Q: The target is a lumazine-binding family protein from Leptospira, possibly a single domain of it: MADLLSSTSDMDKAELQSLVAKFVKGGDEQNVEILDDVLHPDYRITFAFPGETKVTILNREVYLQMLRDKKLGGRKRDTTIEDISIRGNVAVVRAKLQSPVMRFNIFFSFINTGSGWKLISDLPFAEMIG

The binder is a nanobody, numbered sequentially rather than by an antibody scheme, and starts as: QVKLEESGGGSVQTGGSLRLTCAASGRTSRVFVMGWFRQAPGKEREFVSGISLAWVNKGYADSVKGRFTISRDNAKNTVDLQMNSLKPEDTAIYYCAASRALFLSSSPETYNYWGQGTQVTVSS

A model of the two together, with the target as the first chain:
């Protein structure tokens, strides 16, 4: 019993780690085809600045189009997974991404609706290194 | 609080060149975009050029493409605008602007911080 539960959780965590890696690779290479298997159809990214009430939300189509237009991405980022929390068919992955000029602390939210885990949202905290 | 200081304005003849510099100081860790706008007398402030500090992209207004080049010096925390082949219609006050948005935009309302401006005058 315990081994099956641990083995199932380990398989989920490996899948989630792989999806984060693909998400980062897709952005760094500005390769939207890599992201087809990663992003949920209702994916969104939300940007907020401390002390402001206004947020910016990009849906899947806008995010992918910005990558195609090279308005986002294109810098290699090193990924560190800090935590993975799973509750049934939802999960949160906390990660640090770092390029030579930027640091991102991101909460990735994943959902599994029967066809595997998909990234449904991310909430980055971004800052310039310096 | 972010402070922006422009330098390098002045007067030149048509065909001349100028280099503007914008120095950013203060809490710049969330300034991800810097750009230049200009305002001629009686006209609205218009986008000239911008650079994403986070990503690899730069933007230019159509009227300046091929003549102006924006660049960043990470070590000095400055953004420069090299203006070549200047024309009388480039005469304006040039403003440095900075944004907390991650995306480069030509819309002035997306910029959170503004410099005081530097005059560029191009004579016939």
């Amino acid at each position: 019993m315990a081994d099956l539960l641990s083995s199932t959780s380990d398989m989920d965590k490996a899948e989630l780690q792989s999806l984060v890696a693909k998400f980062v690779k897709g952005g760094d290479e500005q390769n939207v085809e890599i992201l087809d298997d990663v992003l949920h159809p209702d994916y969104r990214i939300t940007f907020a600045f401390p002390g402001e009430t206004k947020v910016t939300i990009l849906n899947r189509e806008v995010y992918l189009q910005m990558l195609r237009d090279k308005k986002l991405g294109g810098r290699k980022r090193d990924t560190t997974i800090e935590d993975i929390s799973i509750r049934g068919n939802v999960a949160v992955v906390r990660a640090k991404l770092q390029s030579p000029v930027m640091r991102f602390n991101i909460f990735f939210s994943f959902i599994n609706t029967g066809s595997g885990w998909k990234l449904i949202s991310d909430l980055p905290f971004a800052e310039m290194i310096g | 609080q972010v402070k922006l200081e422009e330098s390098g304005g002045g007067s030149v003849q048509t065909g001349g060149s100028l280099r503007l510099t914008c120095a950013a100081s203060g809490r710049t860790s969330r300034v991800f975009v810097m750009g230049w706008f200009r305002q001629a007398p009686g006209k609205e402030r218009e986008f000239v050029s911008g650079i994403s500090l986070a990503w690899v992209n730069k933007g230019y207004a159509d009227s300046v493409k091929g003549r102006f080049t924006i660049s960043r010096d990470n070590a000095k925390n400055t953004v420069d605008l090299q203006m070549n082949s200047l024309k009388p219609e480039d005469t304006a006050i040039y403003y440095c602007a900075a944004s907390r948005a991650l995306f480069l935009s030509s819309s002035p309302e997306t910029y959170n911080y503004w410099g005081q401006g530097t005059q560029v005058t191009v004579s016939s």

What is the site like?

A: It is a largely hydrophobic surface of strands, including target F47, M102 and F104, bordered by loops carrying charged residues such as E52, K71 and R75. All structures and outcomes here are computed predictions, and real binding may differ.

Q: The first candidate is W55Q. In CDR2, W55 lies against target L72, G73 and F104, and its backbone hydrogen-bonds to R75. What happens?

A: A large predicted loss, with no reliable placement of the nanobody. Glutamine probably cannot replace the broad hydrophobic face of tryptophan.

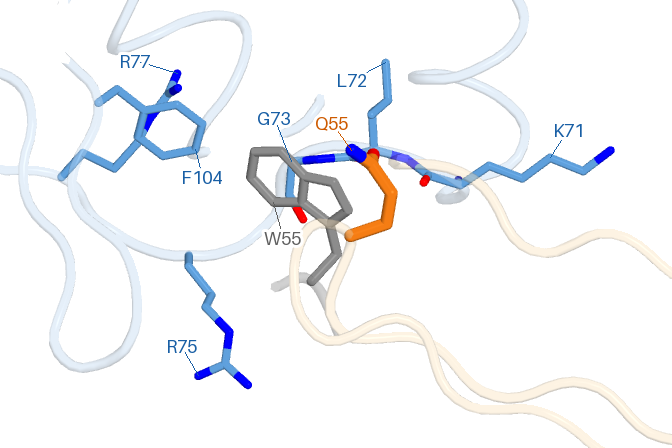
W55Q overlaid on the earlier pose near target L72, G73 and F104, with the old side chain gray, the new one orange and target residues blue. Only one of the repeated predictions is pictured each time, with dashes for its possible hydrogen bonds; the description keeps to bonds found in a majority of the models.

Q: What about V31R with R100K? V31 in CDR1 grazes target M128, while R100 in CDR3 forms a salt bridge with target E52.

A: This is expected to be a much weaker binder, and its pose is uncertain. Lysine keeps the charge but may lack the reach, or the new arginine may crowd the interface.

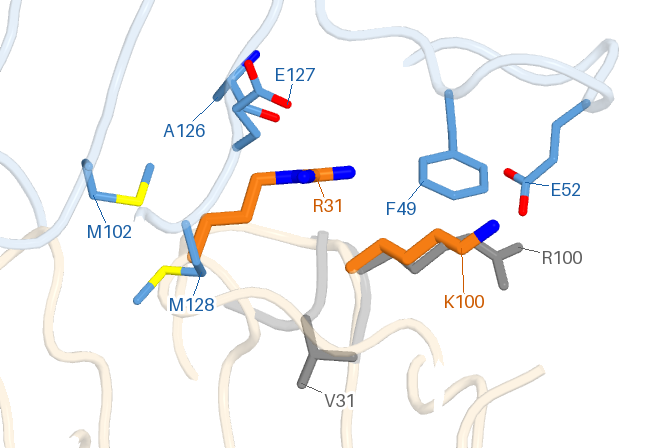
V31R and R100K overlaid on the earlier pose, near target E52 and M128.

Q: And S29H with F32K, in CDR1? S29 makes a backbone-to-backbone hydrogen bond with target M128, and F32 rests on target M102, A126, E127 and M128.

A: Predicted binding is sharply reduced, and no clear arrangement emerges. A charge among the methionines could be costly, though neither substitution is isolated.

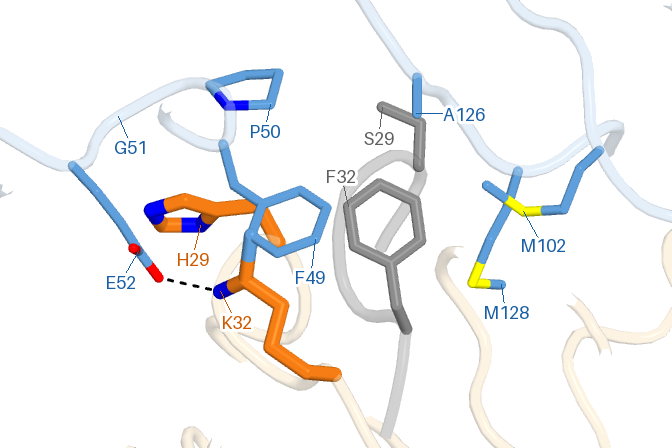
S29H and F32K, with target F49, M102, A126 and M128.

Q: A54 in CDR2 touches target M102, and its backbone bonds to target R75. How does A54Y fare?

A: It gives a large predicted loss, without a dependable pose. The space that holds a methyl group is probably too tight for a ring.

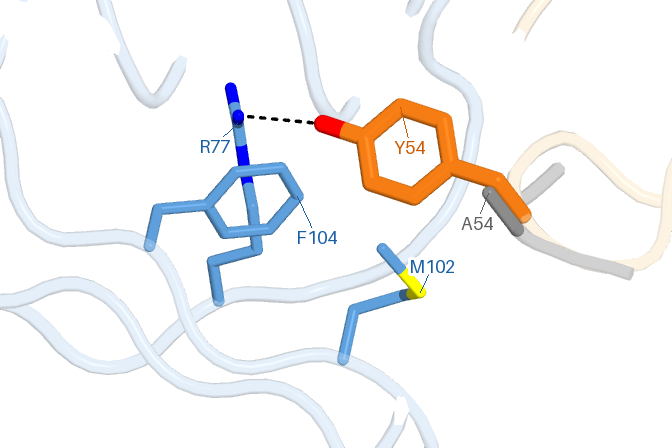
A54Y beside target R77, M102 and F104.

Q: L102 in CDR3 sits against target F47 and A126. What does L102V do?

A: Predicted binding is greatly reduced, leaving the contacts uncertain. Valine is also hydrophobic, but it is shorter and may not reach the target surface.

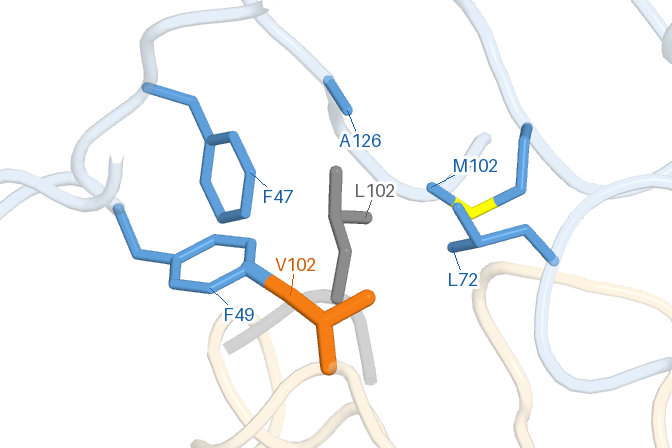
L102V near target F47, M102 and A126.

Q: Suppose L102I comes with F103G? Next to that leucine, binder F103 meets target F47, L58, M66 and L72.

A: That is expected to be a weaker binder, again with no settled pose. Glycine removes the ring from a hydrophobic patch and may loosen the loop, though isoleucine's different branching could also matter.

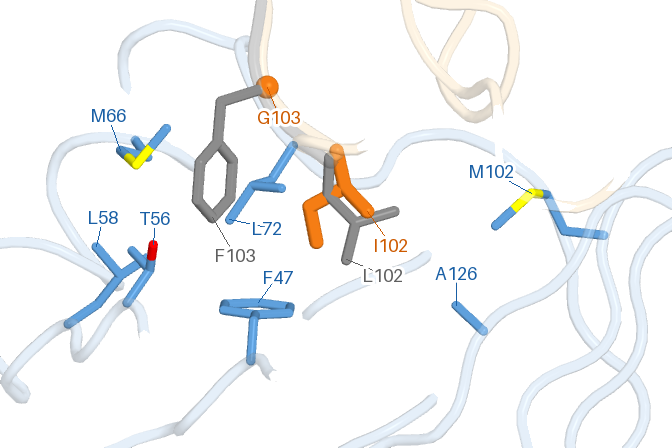
L102I and F103G overlaid on the earlier pose, with target F47, L58, M66 and L72.

Q: What of S29V with F32D, changing the serine bonded to target M128 and the ring beside target M102 and E127?

A: A large predicted loss, and the complex cannot be modelled with confidence. Aspartate would put a negative charge near both hydrophobic side chains and a glutamate, a plausible cause, although valine may contribute.

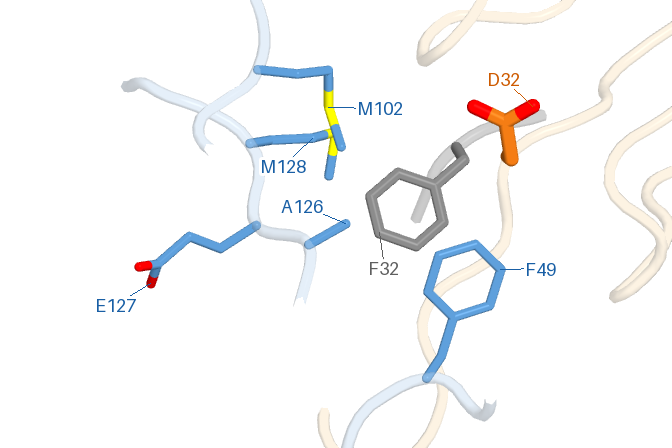
F32D among target M102, E127 and M128.

Q: And S29T with F103L? These alter the same serine at target M128 and the ring on the patch around target L58.

A: Predicted binding is reduced, with the placement in doubt. Leucine may cover the patch less fully, but its effect cannot be separated from threonine's.

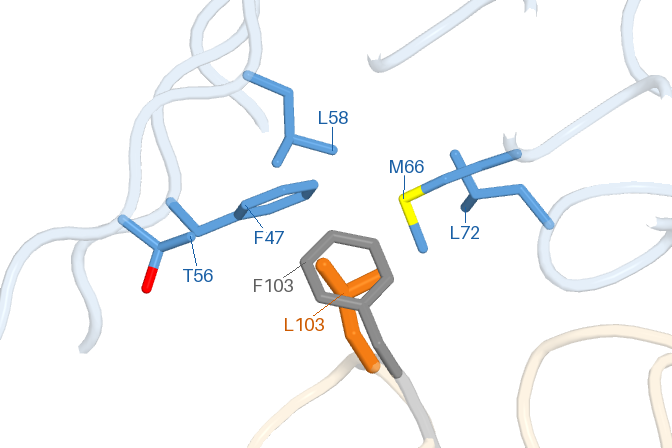
F103L facing target F47, L58, M66 and L72.

Q: The starting design is still the current lead. What if L102F replaces its leucine against target F47 and A126?

A: This is expected to be a stronger binder and becomes the current lead. The ring keeps target F47 and reaches target I45, F104 and P124, apparently filling hydrophobic space that leucine leaves open. Binder L104 also gains contact and a backbone hydrogen bond with target K71, which binder N57 lets go, and binder W55 settles against target R75.

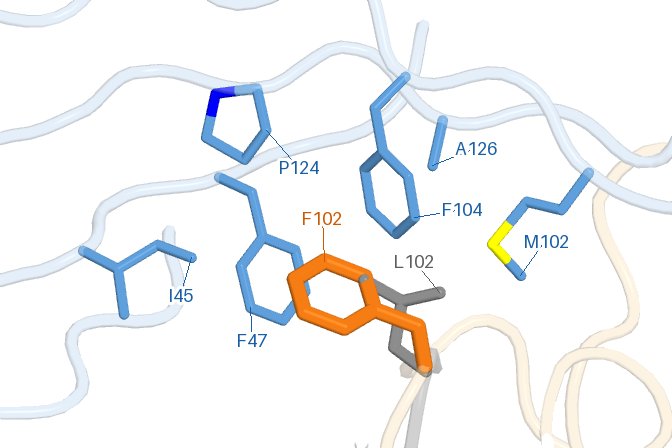
L102F with target I45, F47, F104 and P124.

Q: With F102 carried forward, what about T28Q and L53W? T28 in CDR1 only brushes target M128, and L53 in CDR2 lightly meets target V101 and M128.

A: The pair gives a predicted loss. Tryptophan does lean on M128, but glutamine finds no lasting partner. Binder S29 loses its backbone bond to M128, and binder R30 and N57 lose contacts too. The added bulk may displace CDR1.

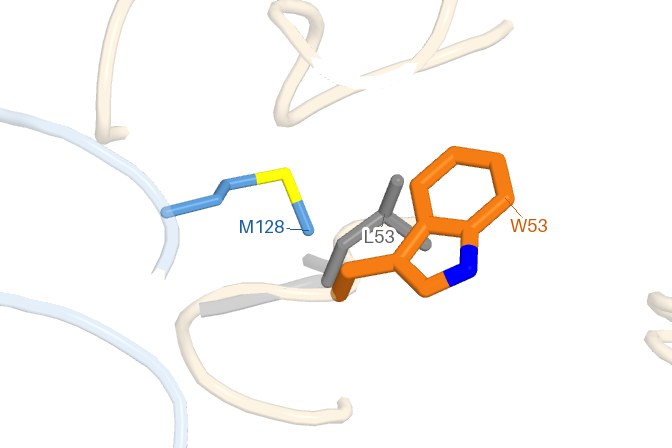
L53W beside target M128.

Q: How about R100Y with F103I? R100 now touches target F49 as well as pairing with E52, and F103 covers target F47, L58, M66 and L72.

A: Predicted binding is much reduced. Tyrosine still touches F49 and E52 but cannot form the salt bridge, and isoleucine retains only M66 and L72. Binder L104 also releases target K71. Lost charge pairing and thinner packing could both contribute.

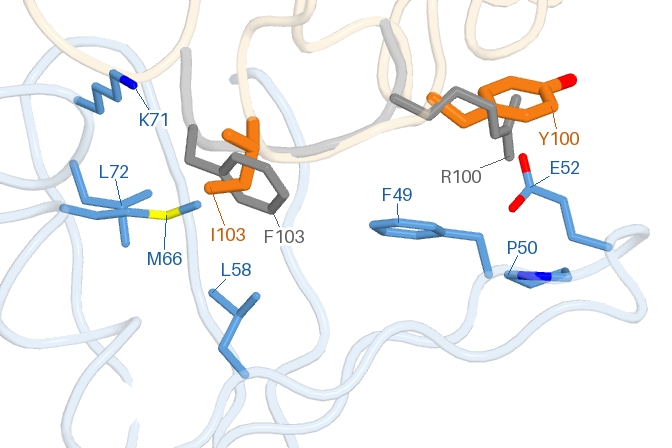
R100Y and F103I, with target F49, E52, M66 and L72.

Q: What do S29R and R30Y do? S29 has its backbone bond to target M128, and R30 lies along target F49 and F125.

A: They bring a predicted gain, and both join the current lead. R29 keeps the backbone bond and adds contact with target E127, while Y30 meets target P50, F125 and E127. Arginine plausibly suits the acidic neighbour and tyrosine the nearby rings, but the credit belongs to the pair.

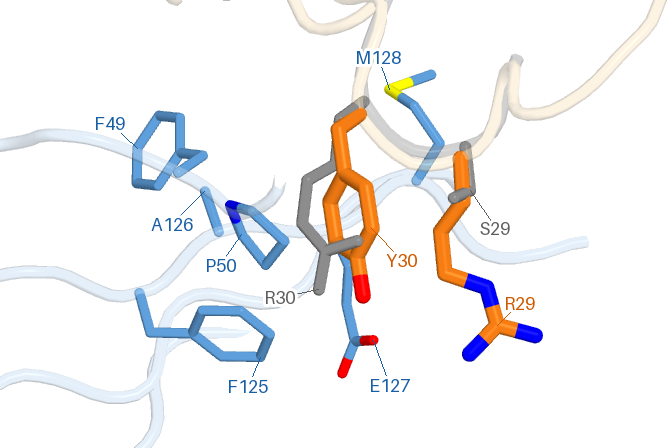
S29R and R30Y near target P50, F125, E127 and M128.

Q: Next is F32A with L104T. F32 spans target F49, M102 and A126 through M128, while binder L104 contacts target K71 and bonds to its backbone. What is expected?

A: A much weaker binder. Neither new residue holds a steady contact, and binder R29 and Y30 both come away from target E127. This candidate alone cannot show which substitution matters more.

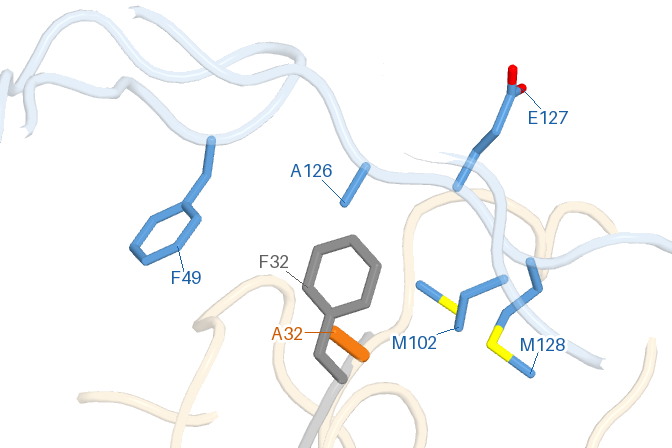
F32A with target F49, M102 and E127.

Q: Then what about F32A by itself, removing that ring from target F49, M102 and their neighbours?

A: Predicted binding is about unchanged, and the current lead keeps F32. Alanine only skims target M128, and binder R29 loses its hold on E127 and M128. New contacts may compensate: binder A54 with target M128, R100 with target F49, and F102 with target M102. This points to L104T as the source of the previous loss, at least alongside A32.

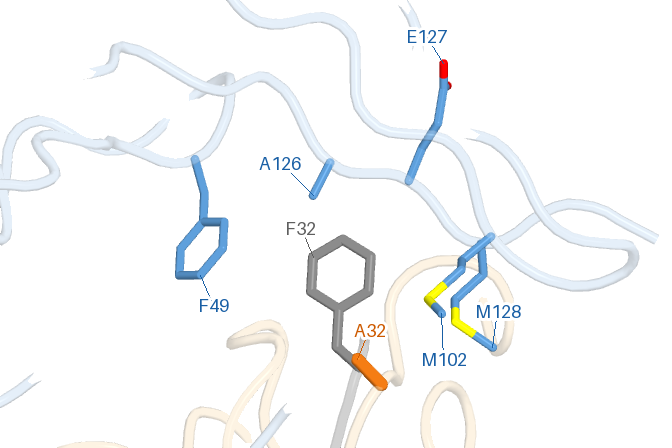
F32A near target M102, A126 and M128.

Q: And R27P with V56P? R27 in CDR1 has only glancing contact with target P50, as does V56 in CDR2 with target G74 and R75.

A: Predicted binding is improved, so the current lead takes both prolines. P56 fits against G74 and R75, while P27 has no persistent target contact. Closer packing or stiffer loops could explain the gain, and neither proline is assessed alone.

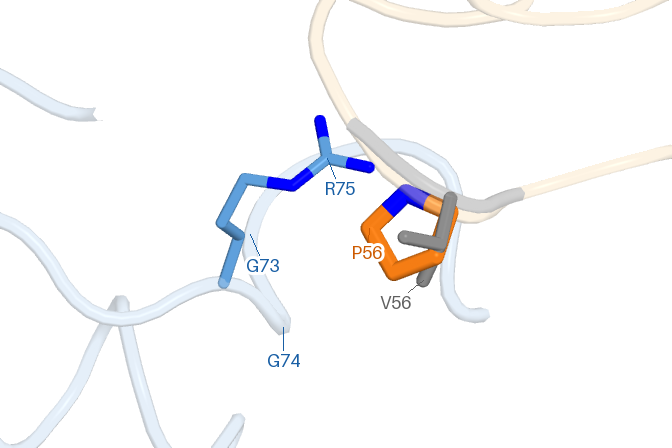
V56P beside target G73, G74 and R75.

Q: F32 still sits among target F49, M102, A126, E127 and M128. How does F32H compare?

A: It is a predicted loss. Histidine keeps most of those neighbours and hydrogen-bonds to the A126 backbone, but binder R100 loses its salt bridge and binder F102 leaves target F104. Since alanine is tolerated, the trouble is probably a polar group in this setting more than the absence of phenylalanine.

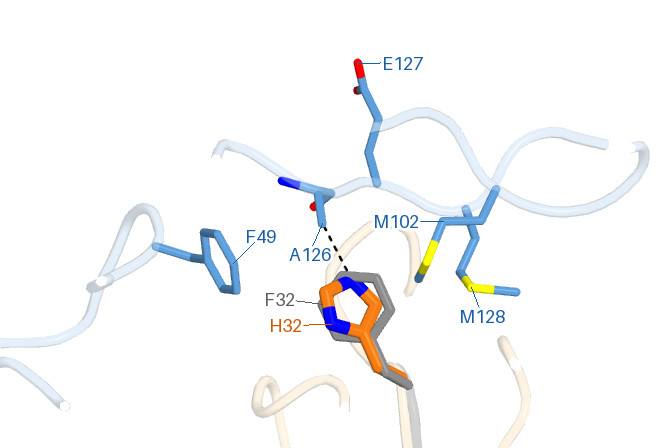
F32H among target F49, M102, A126 and M128.

Q: What if F32H is joined by N57M? In CDR2, N57 now touches target K70 and hydrogen-bonds to the backbones of K70 and G73.

A: The predicted loss is large, with no trustworthy pose. It exceeds that of F32H alone, suggesting an added cost from methionine, whose side chain cannot make asparagine's hydrogen bonds.

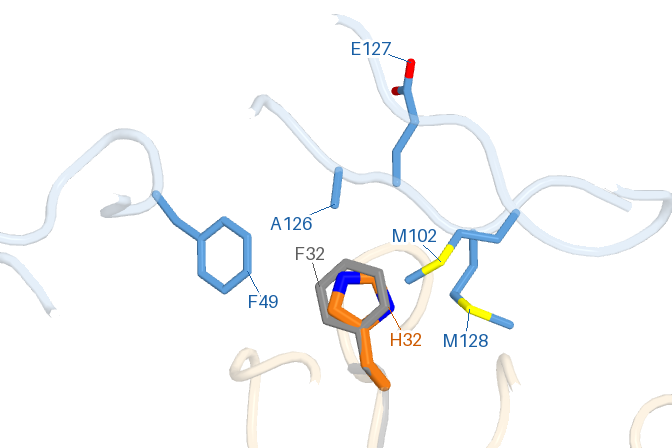
F32H overlaid on the earlier pose, near target F49, M102 and A126.

Q: Which design comes out best overall?

A: The one carrying R27P, S29R, R30Y, V56P and L102F. It is expected to be a much stronger binder than the start, and its confidently modelled interface includes a salt bridge from binder R29 to target E127. Its sequence is: QVKLEESGGGSVQTGGSLRLTCAASGPTRYVFVMGWFRQAPGKEREFVSGISLAWPNKGYADSVKGRFTISRDNAKNTVDLQMNSLKPEDTAIYYCAASRAFFLSSSPETYNYWGQGTQVTVSS

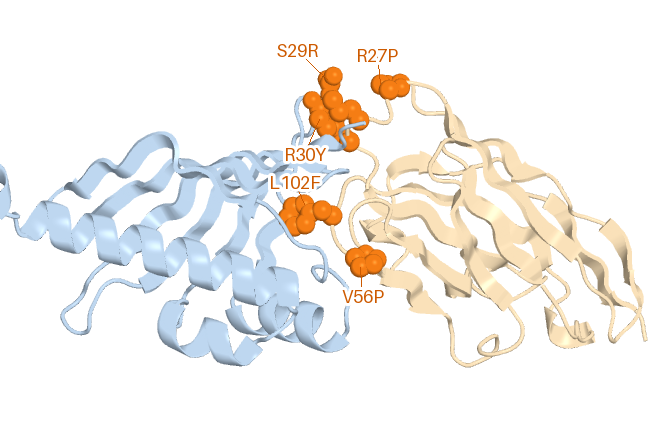
The final complex, with the target pale blue, the binder pale orange and the side chains that differ from the start as orange spheres.

Q: So what does this target want from a binder?

A: The predictions favor an aromatic core, with binder W55, F102 and F103 covering the hydrophobic surface around target F47, L72 and F104. Position 102 gives the clearest lesson, as phenylalanine outperforms leucine and valine falls far behind. Around that core, they favor arginines at binder 29 and 100 facing target E127 and E52, and tyrosine at 30. Binder P56, N57 and L104 follow the target loop from K70 to R75 with close packing and hydrogen bonds to its backbone. The evidence for these rim positions, and for F103, comes from paired substitutions.

The predictions also favor keeping binder 54 small and 32 nonpolar, whether phenylalanine or alanine. They argue against shrinking the core aromatics, putting polar or charged groups at 32, and trading a salt bridge or backbone hydrogen bond for extra bulk at the rim.